Biochemist: A tryptophan lies among the strands of this site, with aliphatic and charged side chains nearby. The target is an outer membrane lipoprotein-sorting protein from Terrabacteria group bacterium ANGP1, possibly one domain of it, and the binder is a nanobody.

Target: MAAAAAMMVAVGLPGERAAAQVPSPDEIIARVSEASASISGIADAAFKLWIKKPVTERPNCVFSGTLRLDQGRQTLTVEERTAGTFCWAVNQYVVGRLFEASEPVGAFLSRFDLTVLGQKLVDDDRYYLVQGKARDPKNNPRGLIAWIDYDRGLVIDGTLQYGWGTIDAEQRYSLINGVWVLTEQVLHSAKFDATLDASYSNFRFASP

Starting nanobody: EVQLVESGGGLVQAGGSLRLSCVASGINMRRSRFAWYRQPPGNERDWVATIGRLETLEADSVKGRFTVSRDNAKNTLYLQMNSLEPEDTATYYCWDMSREIWGQGTLVTVSS

Here is the predicted structure of the unmutated complex.
């Protein structure tokens, strides 16, 4: 039978722990990139979007269709939408621009000079508040402020800063087949007094 | 018109306490995200605390001594400052992160 494993563990000095708990910006980007790579096992999902103004209780437009993931790039194909010229225009100029095929989240964060403003522990999970300034001042968004769940590598809450205004983002994740996947997203523009709610469901995992 | 007005600053001895208020007008504060910043004399603005929809966070230099909170019914953001030190002397600003609007600031002076 196997011999008992040696229980000798090197004892580190305790003072190093406090100084070393705040990750560098590069470590945050690496962690988020690692987590987003694990969701690349998802082939597609269903989505539904609601766009509404806060003063109304009904959405102005509803869209549904398929979200496809291909090597970390996300593509939404709208298959059904609220009829009419207004919602056609919203689909063309808002939904298309928000969800066009784009870079992985880690690559997106790499476009910013990041500063870790602080940390919070929630049940021993490490959360970091990160502020970013675009490295190229001509880029949009020009800045961001975001909460990062470092232990899971997830962006959970944030504000994207554009030349025309801001978008507040709230993101909820669920554990599905051992992977934390985005299941709900709320985007809010204070300038336009408008909200986009998104839900994602019926995830199909690609066979290894 | 959206405006943020800070108040509650003043002169206080080291070890003392102050409560700063930031009253917002022209907005619904419930879903907004806010921060407190401070600008020590001759220096750039430094982040002090953030209060979002779900969670608050205070800078390490003030953690345990300062607490940020809000009262949505009064459209008011608060910064409770305890155990004040001379290094806390600064003009304190509230900031609406969602609209990128700053208040006018309120001066806090901590004497030794």
């Amino acid at each position: 039978m196997a011999a008992a494993a040696a229980m000798m563990v090197a004892v580190g000095l305790p003072g190093e722990r406090a100084a070393a708990q705040v990750p560098s910006p590069d470590e945050i980007i690496a962690r988020v990139s690692e987590a987003s790579a694990s969701i690349s096992g998802i082939a597609d999902a269903a989505f539904k979007l609601w766009i509404k103004k806060p003063v109304t209780e009904r959405p102005n437009c509803v869209f549904s269709g398929t979200l496809r993931l291909d090597q970390g790039r996300q593509t939404l194909t709208v298959e059904e939408r609220t009829a009419g010229t207004f919602c056609w225009a919203v689909n063309q100029y808002v939904v298309g621009r928000l969800f066009e095929a784009s870079e992985p989240v880690g690559a997106f964060l790499s476009r910013f000079d990041l500063t870790v403003l602080g940390q919070k522990l929630v049940d021993d999970d490490r959360y970091y508040l990160v502020q970013g300034k675009a490295r190229d001042p001509k880029n949009n968004p020009r800045g961001l402020i975001a909460w990062i769940d470092y232990d899971r590598g997830l962006v959970i809450d944030g504000t994207l800063q554009y030349g025309w205004g801001t978008i507040d983002a709230e993101q909820r994740y669920s554990l599905i087949n051992g992977v934390w996947v985005l299941t709900e997203q709320v985007l809010h523009s204070a300038k336009f007094d408008a909200t986009l709610d998104a839900s994602y469901s019926n995830f199909r995992f690609a066979s290894p | 018109e959206v405006q943020l007005v800070e108040s509650g600053g003043g002169l206080v001895q080291a070890g003392g306490s102050l409560r700063l208020s930031c009253v917002a007008s022209g907005i619904n504060m419930r879903r907004s995200r806010f921060a407190w910043y401070r600008q020590p004399p001759g220096n750039e603005r430094d982040w002090v605390a953030t209060i979002g929809r779900l969670e608050t966070l205070e800078a390490d230099s003030v953690k345990g001594r300062f607490t940020v909170s809000r009262d949505n019914a009064k459209n008011t953001l608060y910064l409770q400052m305890n155990s004040l030190e001379p290094e806390d002397t600064a003009t304190y600003y509230c900031w609406d992160m969602s609209r990128e609007i700053w208040g006018q600031g309120t001066l806090v002076t901590v004497s030794s």

Structural biologist: The structures and binding effects are all computed, so they may be mistaken. Numbering runs sequentially along each chain, without an antibody scheme.

Biochemist: What does G52T do in the nanobody's CDR2?

Structural biologist: It ranks higher and becomes the best design so far. Glycine makes no steady contact, whereas threonine hydrogen-bonds to the target's D157. A hydroxyl partner for that carboxylate plausibly helps, as may the new packing of the binder's E55 against the target's V122 and W147.

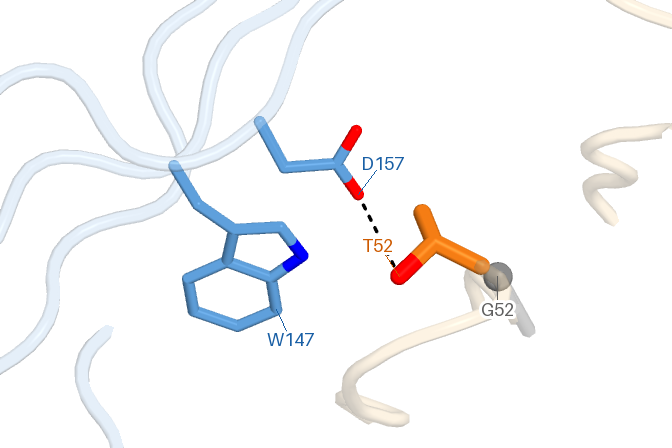
G52T near target W147 and D157, with the old side chain gray, the new one orange and target residues blue. Dashes in these pictures mark polar contacts in a single prediction; the text counts only contacts that most of the models share.

Biochemist: And E55R, in the same loop?

Structural biologist: The predicted effect is negative, so glutamate stays. It packs against the target's K120, V122 and W147 and forms a salt bridge with K120. Arginine keeps only W147 and pairs with D157 instead. The new ion pair apparently cannot repay the lost contacts.

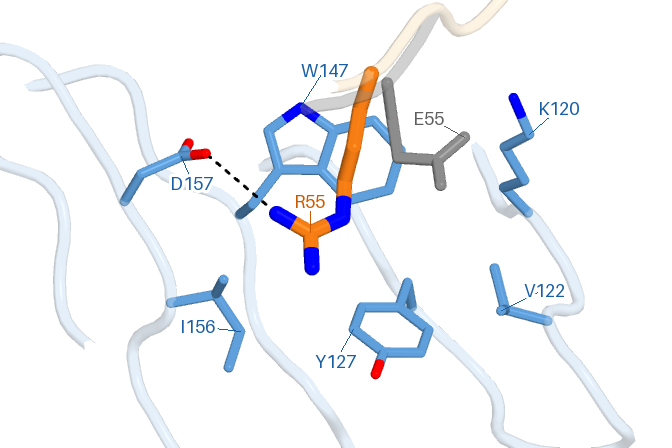
E55R among target K120, V122, W147 and D157.

Biochemist: How about L57T in CDR2 with S98V in CDR3?

Structural biologist: That design ranks far lower and is dropped. The binder's L57 rests on the target's G118, L129 and W147, while S98 hydrogen-bonds to T166 through its backbone and also to D168. The variant has no reliable predicted placement. Valine lacks serine's hydroxyl and threonine is more polar than leucine, but either substitution could be responsible.

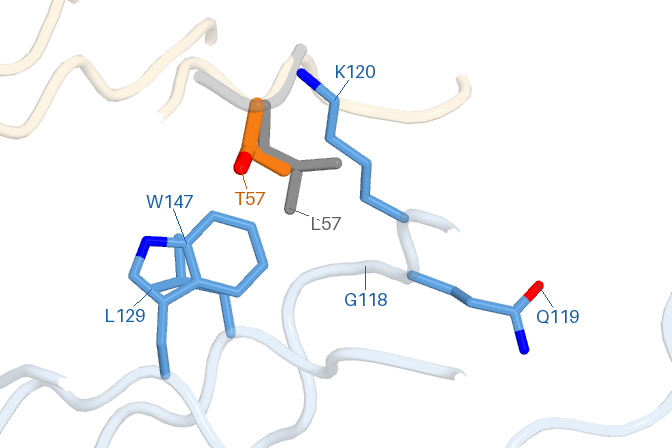
L57T laid onto the earlier design's pose, near target G118, L129 and W147.

Biochemist: What about R53K in CDR2?

Structural biologist: The ranking is essentially unchanged, and arginine stays. Lysine loses the packing against the target's E170 but preserves the salt bridge, so that packing seems dispensable.

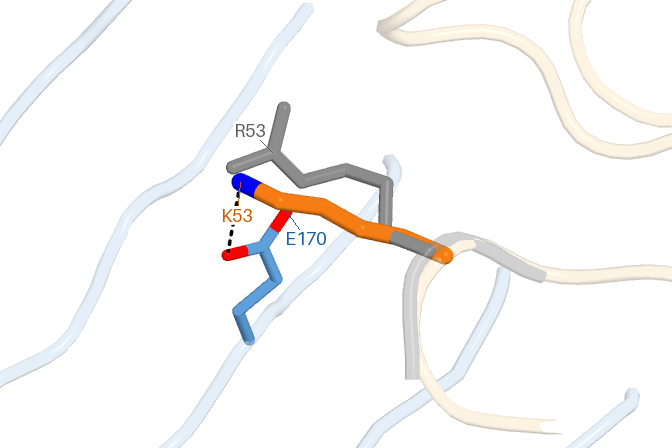
R53K beside target E170.

Biochemist: And R53S, which removes the charge?

Structural biologist: It is predicted to bind about as well, and is not adopted. Serine replaces the salt bridge and packing with a hydrogen bond to E170. A polar partner appears sufficient here.

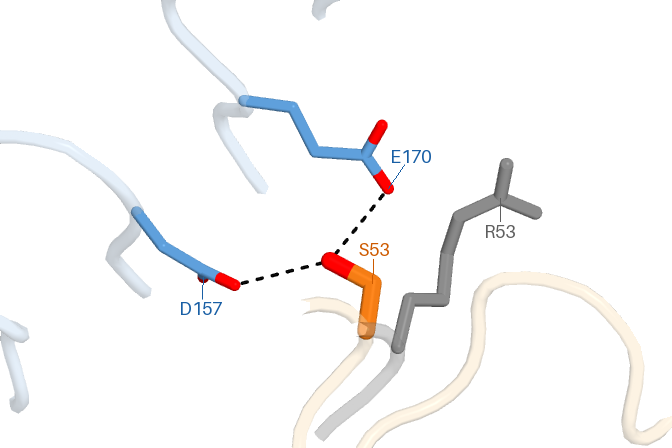
R53S near target D157 and E170.

Biochemist: What happens with R33W in CDR1?

Structural biologist: It is predicted to bind much more weakly and is set aside. Arginine forms salt bridges with the target's D157 and D168 and hydrogen-bonds to the backbone of A169. With tryptophan, no dependable binding arrangement emerges, probably because a neutral ring cannot satisfy two carboxylates.

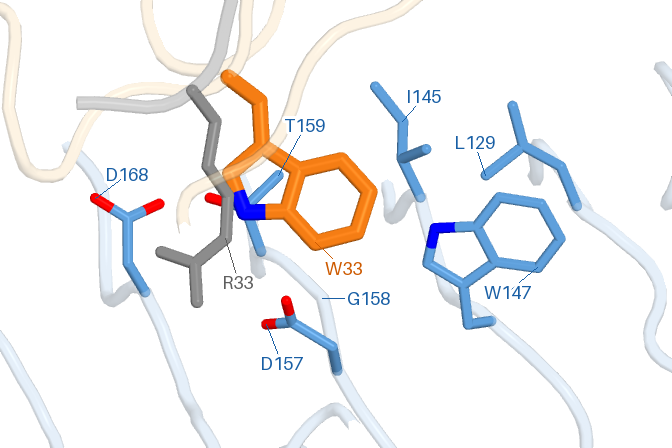
R33W among target W147, D157, T159 and D168.

Biochemist: And S98T by itself?

Structural biologist: By the score it is far inferior, so serine remains. Threonine could in principle keep the hydrogen bonds to the target's T166 and D168, yet the model cannot place this binder with confidence. Threonine and valine both branch at the beta carbon, which hints at too little room or a disturbed loop.

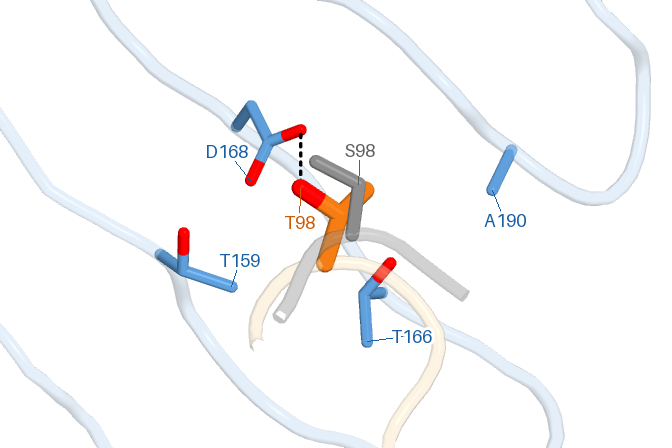
S98T near target T159, T166 and D168.

Biochemist: How does E55L fare?

Structural biologist: It is predicted to bind much more tightly, and joins G52T in the best design so far. Leucine gives up the target's K120 and V122 and packs against Y127 and W147. These aromatic rings likely suit a hydrocarbon better than either charged residue, even at the price of a salt bridge.

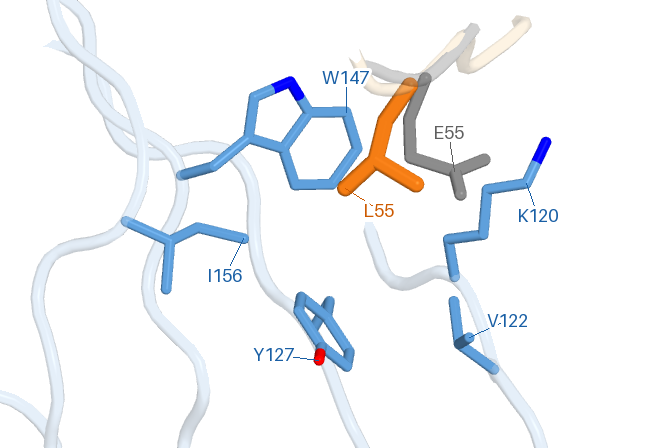
E55L among target K120, V122, Y127 and W147.

Biochemist: What does R53K do on this background?

Structural biologist: The predicted effect is neutral, and arginine is retained. Lysine again holds the salt bridge to the target's E170 without the packing.

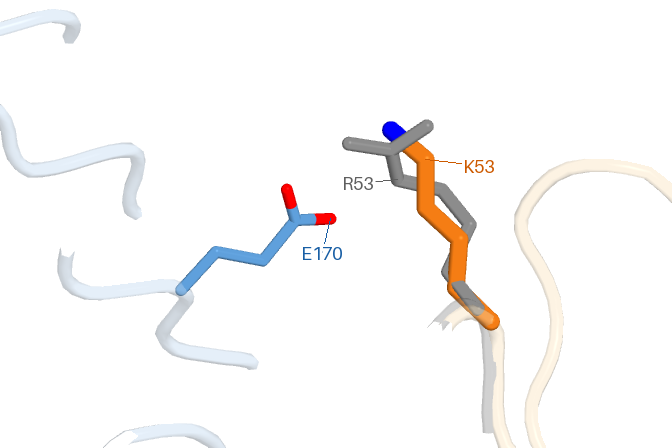
R53K next to target E170.

Biochemist: And R33W, now that the binder carries L55?

Structural biologist: It ranks lower and is not kept. Tryptophan packs broadly, including on the target's L129, I145 and W147, but arginine's salt bridges to D157, D168 and, in this model, E170 vanish. The binder's T52 also loses its bond to D157. Broad packing seems a poor trade for that polar network.

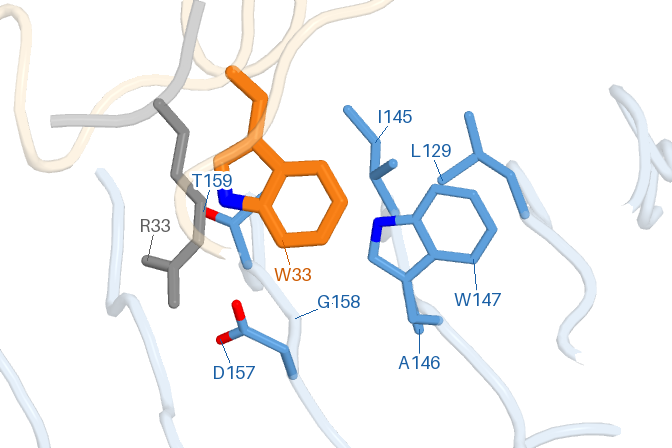
R33W against target L129, I145, W147 and D157.

Biochemist: What about M97L in CDR3?

Structural biologist: It ranks about level, so methionine stays. Both side chains lie against the target's I145, which seems content with either nonpolar partner. The binder's W95 loses contact with I145 at no evident cost.

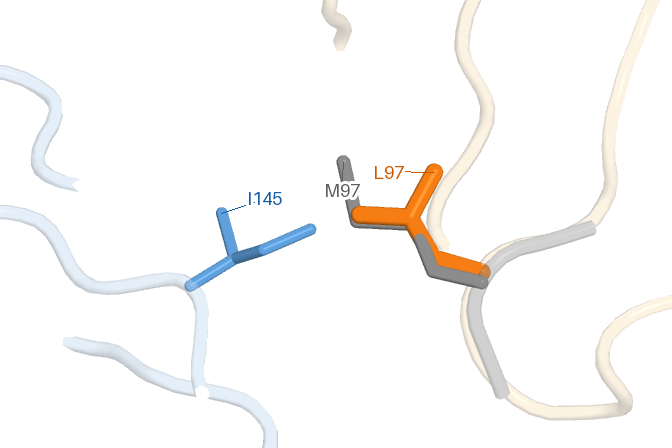
M97L beside target I145.

Biochemist: Suppose R33W is combined with L57A?

Structural biologist: The pair is predicted to bind far worse and is discarded. Tryptophan lies on the target's D157, G158 and T159 without arginine's salt bridges, and the binder's T52 again lets go of D157. Alanine keeps W147 but leaves G118 and L129. The drop exceeds that of R33W alone, so the lost leucine packing may matter more once arginine is gone.

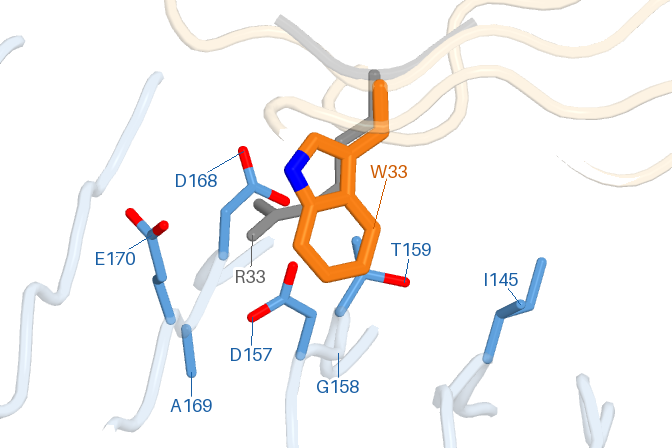
R33W near target D157, G158, T159 and D168.

Biochemist: And T50F in CDR2?

Structural biologist: Predicted binding hardly moves, and threonine stays. It touches only the target's L129, while phenylalanine also reaches L117 and I145. The binder's K63 loses a hydrogen bond to the target's Q119 backbone, which may offset the extra packing.

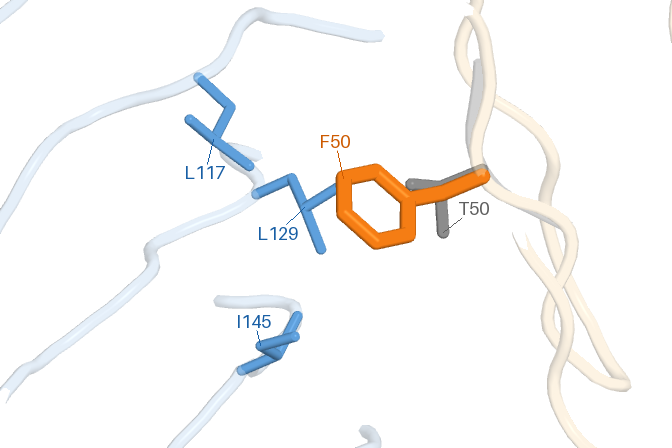
T50F among target L117, L129 and I145.

Biochemist: What comes of T56D with L57A, both in CDR2?

Structural biologist: This design is superior by the score, and both substitutions enter the best design so far. Aspartate trades threonine's hydrogen bonds to the target's K120 for a salt bridge. Alanine retains only W147, but the binder's framework W47 gains contact with G118 and L129, which leucine had covered. Charge pairing, repacking or both could explain the gain, since neither substitution appears alone.

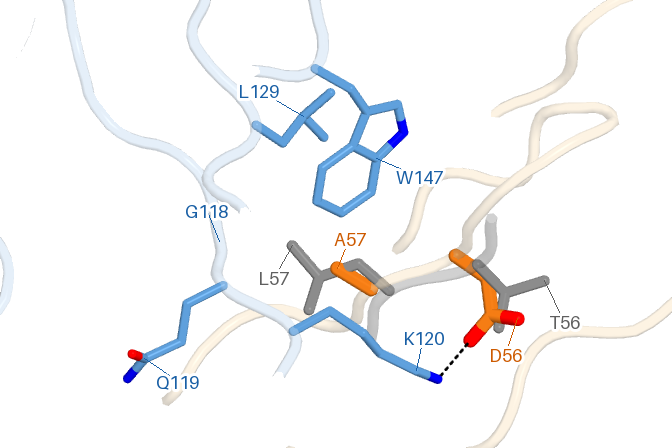
T56D and L57A near target G118, K120, L129 and W147.

Biochemist: How does R33W do with that altered loop?

Structural biologist: The predicted effect is strongly negative, so arginine stays. Tryptophan packs on the target's I145 and W147, among others, but forfeits the salt bridges to D157 and D168 and hydrogen bonds to G158, A169 and T159. The binder's T52 loses D157 too. A new salt bridge from the binder's R31 to E170 apparently falls short of compensating.

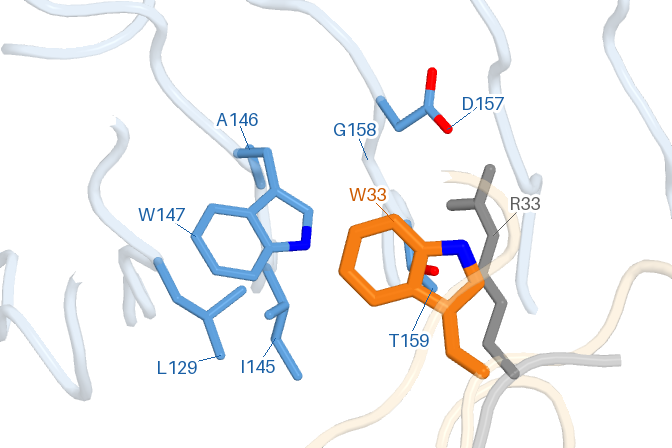
R33W against target I145, W147, D157 and G158.

Biochemist: What about L54R in CDR2?

Structural biologist: It ranks much the same and is not carried forward. Leucine packs on the target's D157. Arginine instead lies against I156 and hydrogen-bonds to the backbones of I156 and Q171, but approaches the positive R172. The new bonds and the repulsion may cancel.

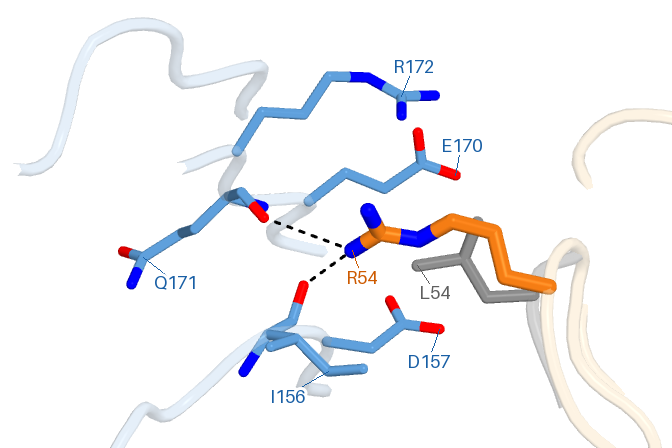
L54R near target I156, D157, Q171 and R172.

Biochemist: And R53K in this setting?

Structural biologist: There is no appreciable predicted change, so arginine remains. Both residues pair with the target's E170 and sit near the like-charged R172, leaving the electrostatics similar.

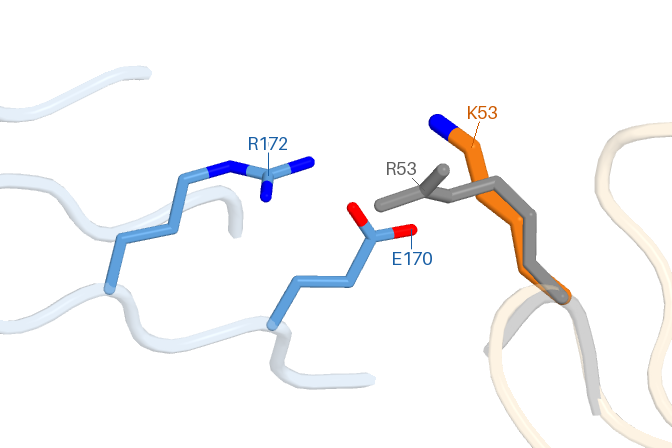
R53K near target E170 and R172.

Biochemist: Which design is best overall?

Structural biologist: The one carrying G52T, E55L, T56D and L57A. It ranks far higher than the start, and its interface is predicted with confidence.

Final nanobody: EVQLVESGGGLVQAGGSLRLSCVASGINMRRSRFAWYRQPPGNERDWVATITRLLDAEADSVKGRFTVSRDNAKNTLYLQMNSLEPEDTATYYCWDMSREIWGQGTLVTVSS

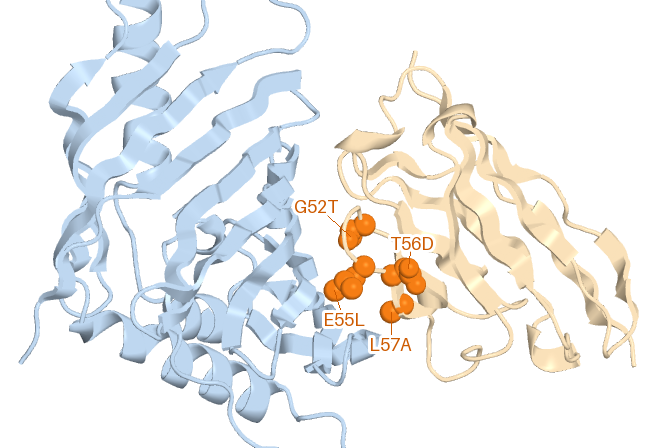
The whole final complex, target pale blue and binder pale orange, with side chains that differ from the start as orange spheres.

Biochemist: So what does this target want from a binder?

Structural biologist: The predictions favor polar partners for its acidic patch: arginine at binder position 33 for D157 and D168, threonine at 52 for D157, and serine at 98 for T166 and D168. The target's Y127 and W147 favor leucine at 55 over either charge. Aspartate at 56, facing K120, is favored together with alanine at 57.

Untested supporting contacts include the binder's W47 on L117, G118 and L129, W95 on I145, and E100 paired with R142. Position 53 accepts arginine, lysine or serine, and the substitutions at 50, 54 and 97 make little difference. The predictions argue against tryptophan at 33, arginine at 55 and beta branching at 98, and extra packing does not appear to make up for leaving the acidic patch unpaired.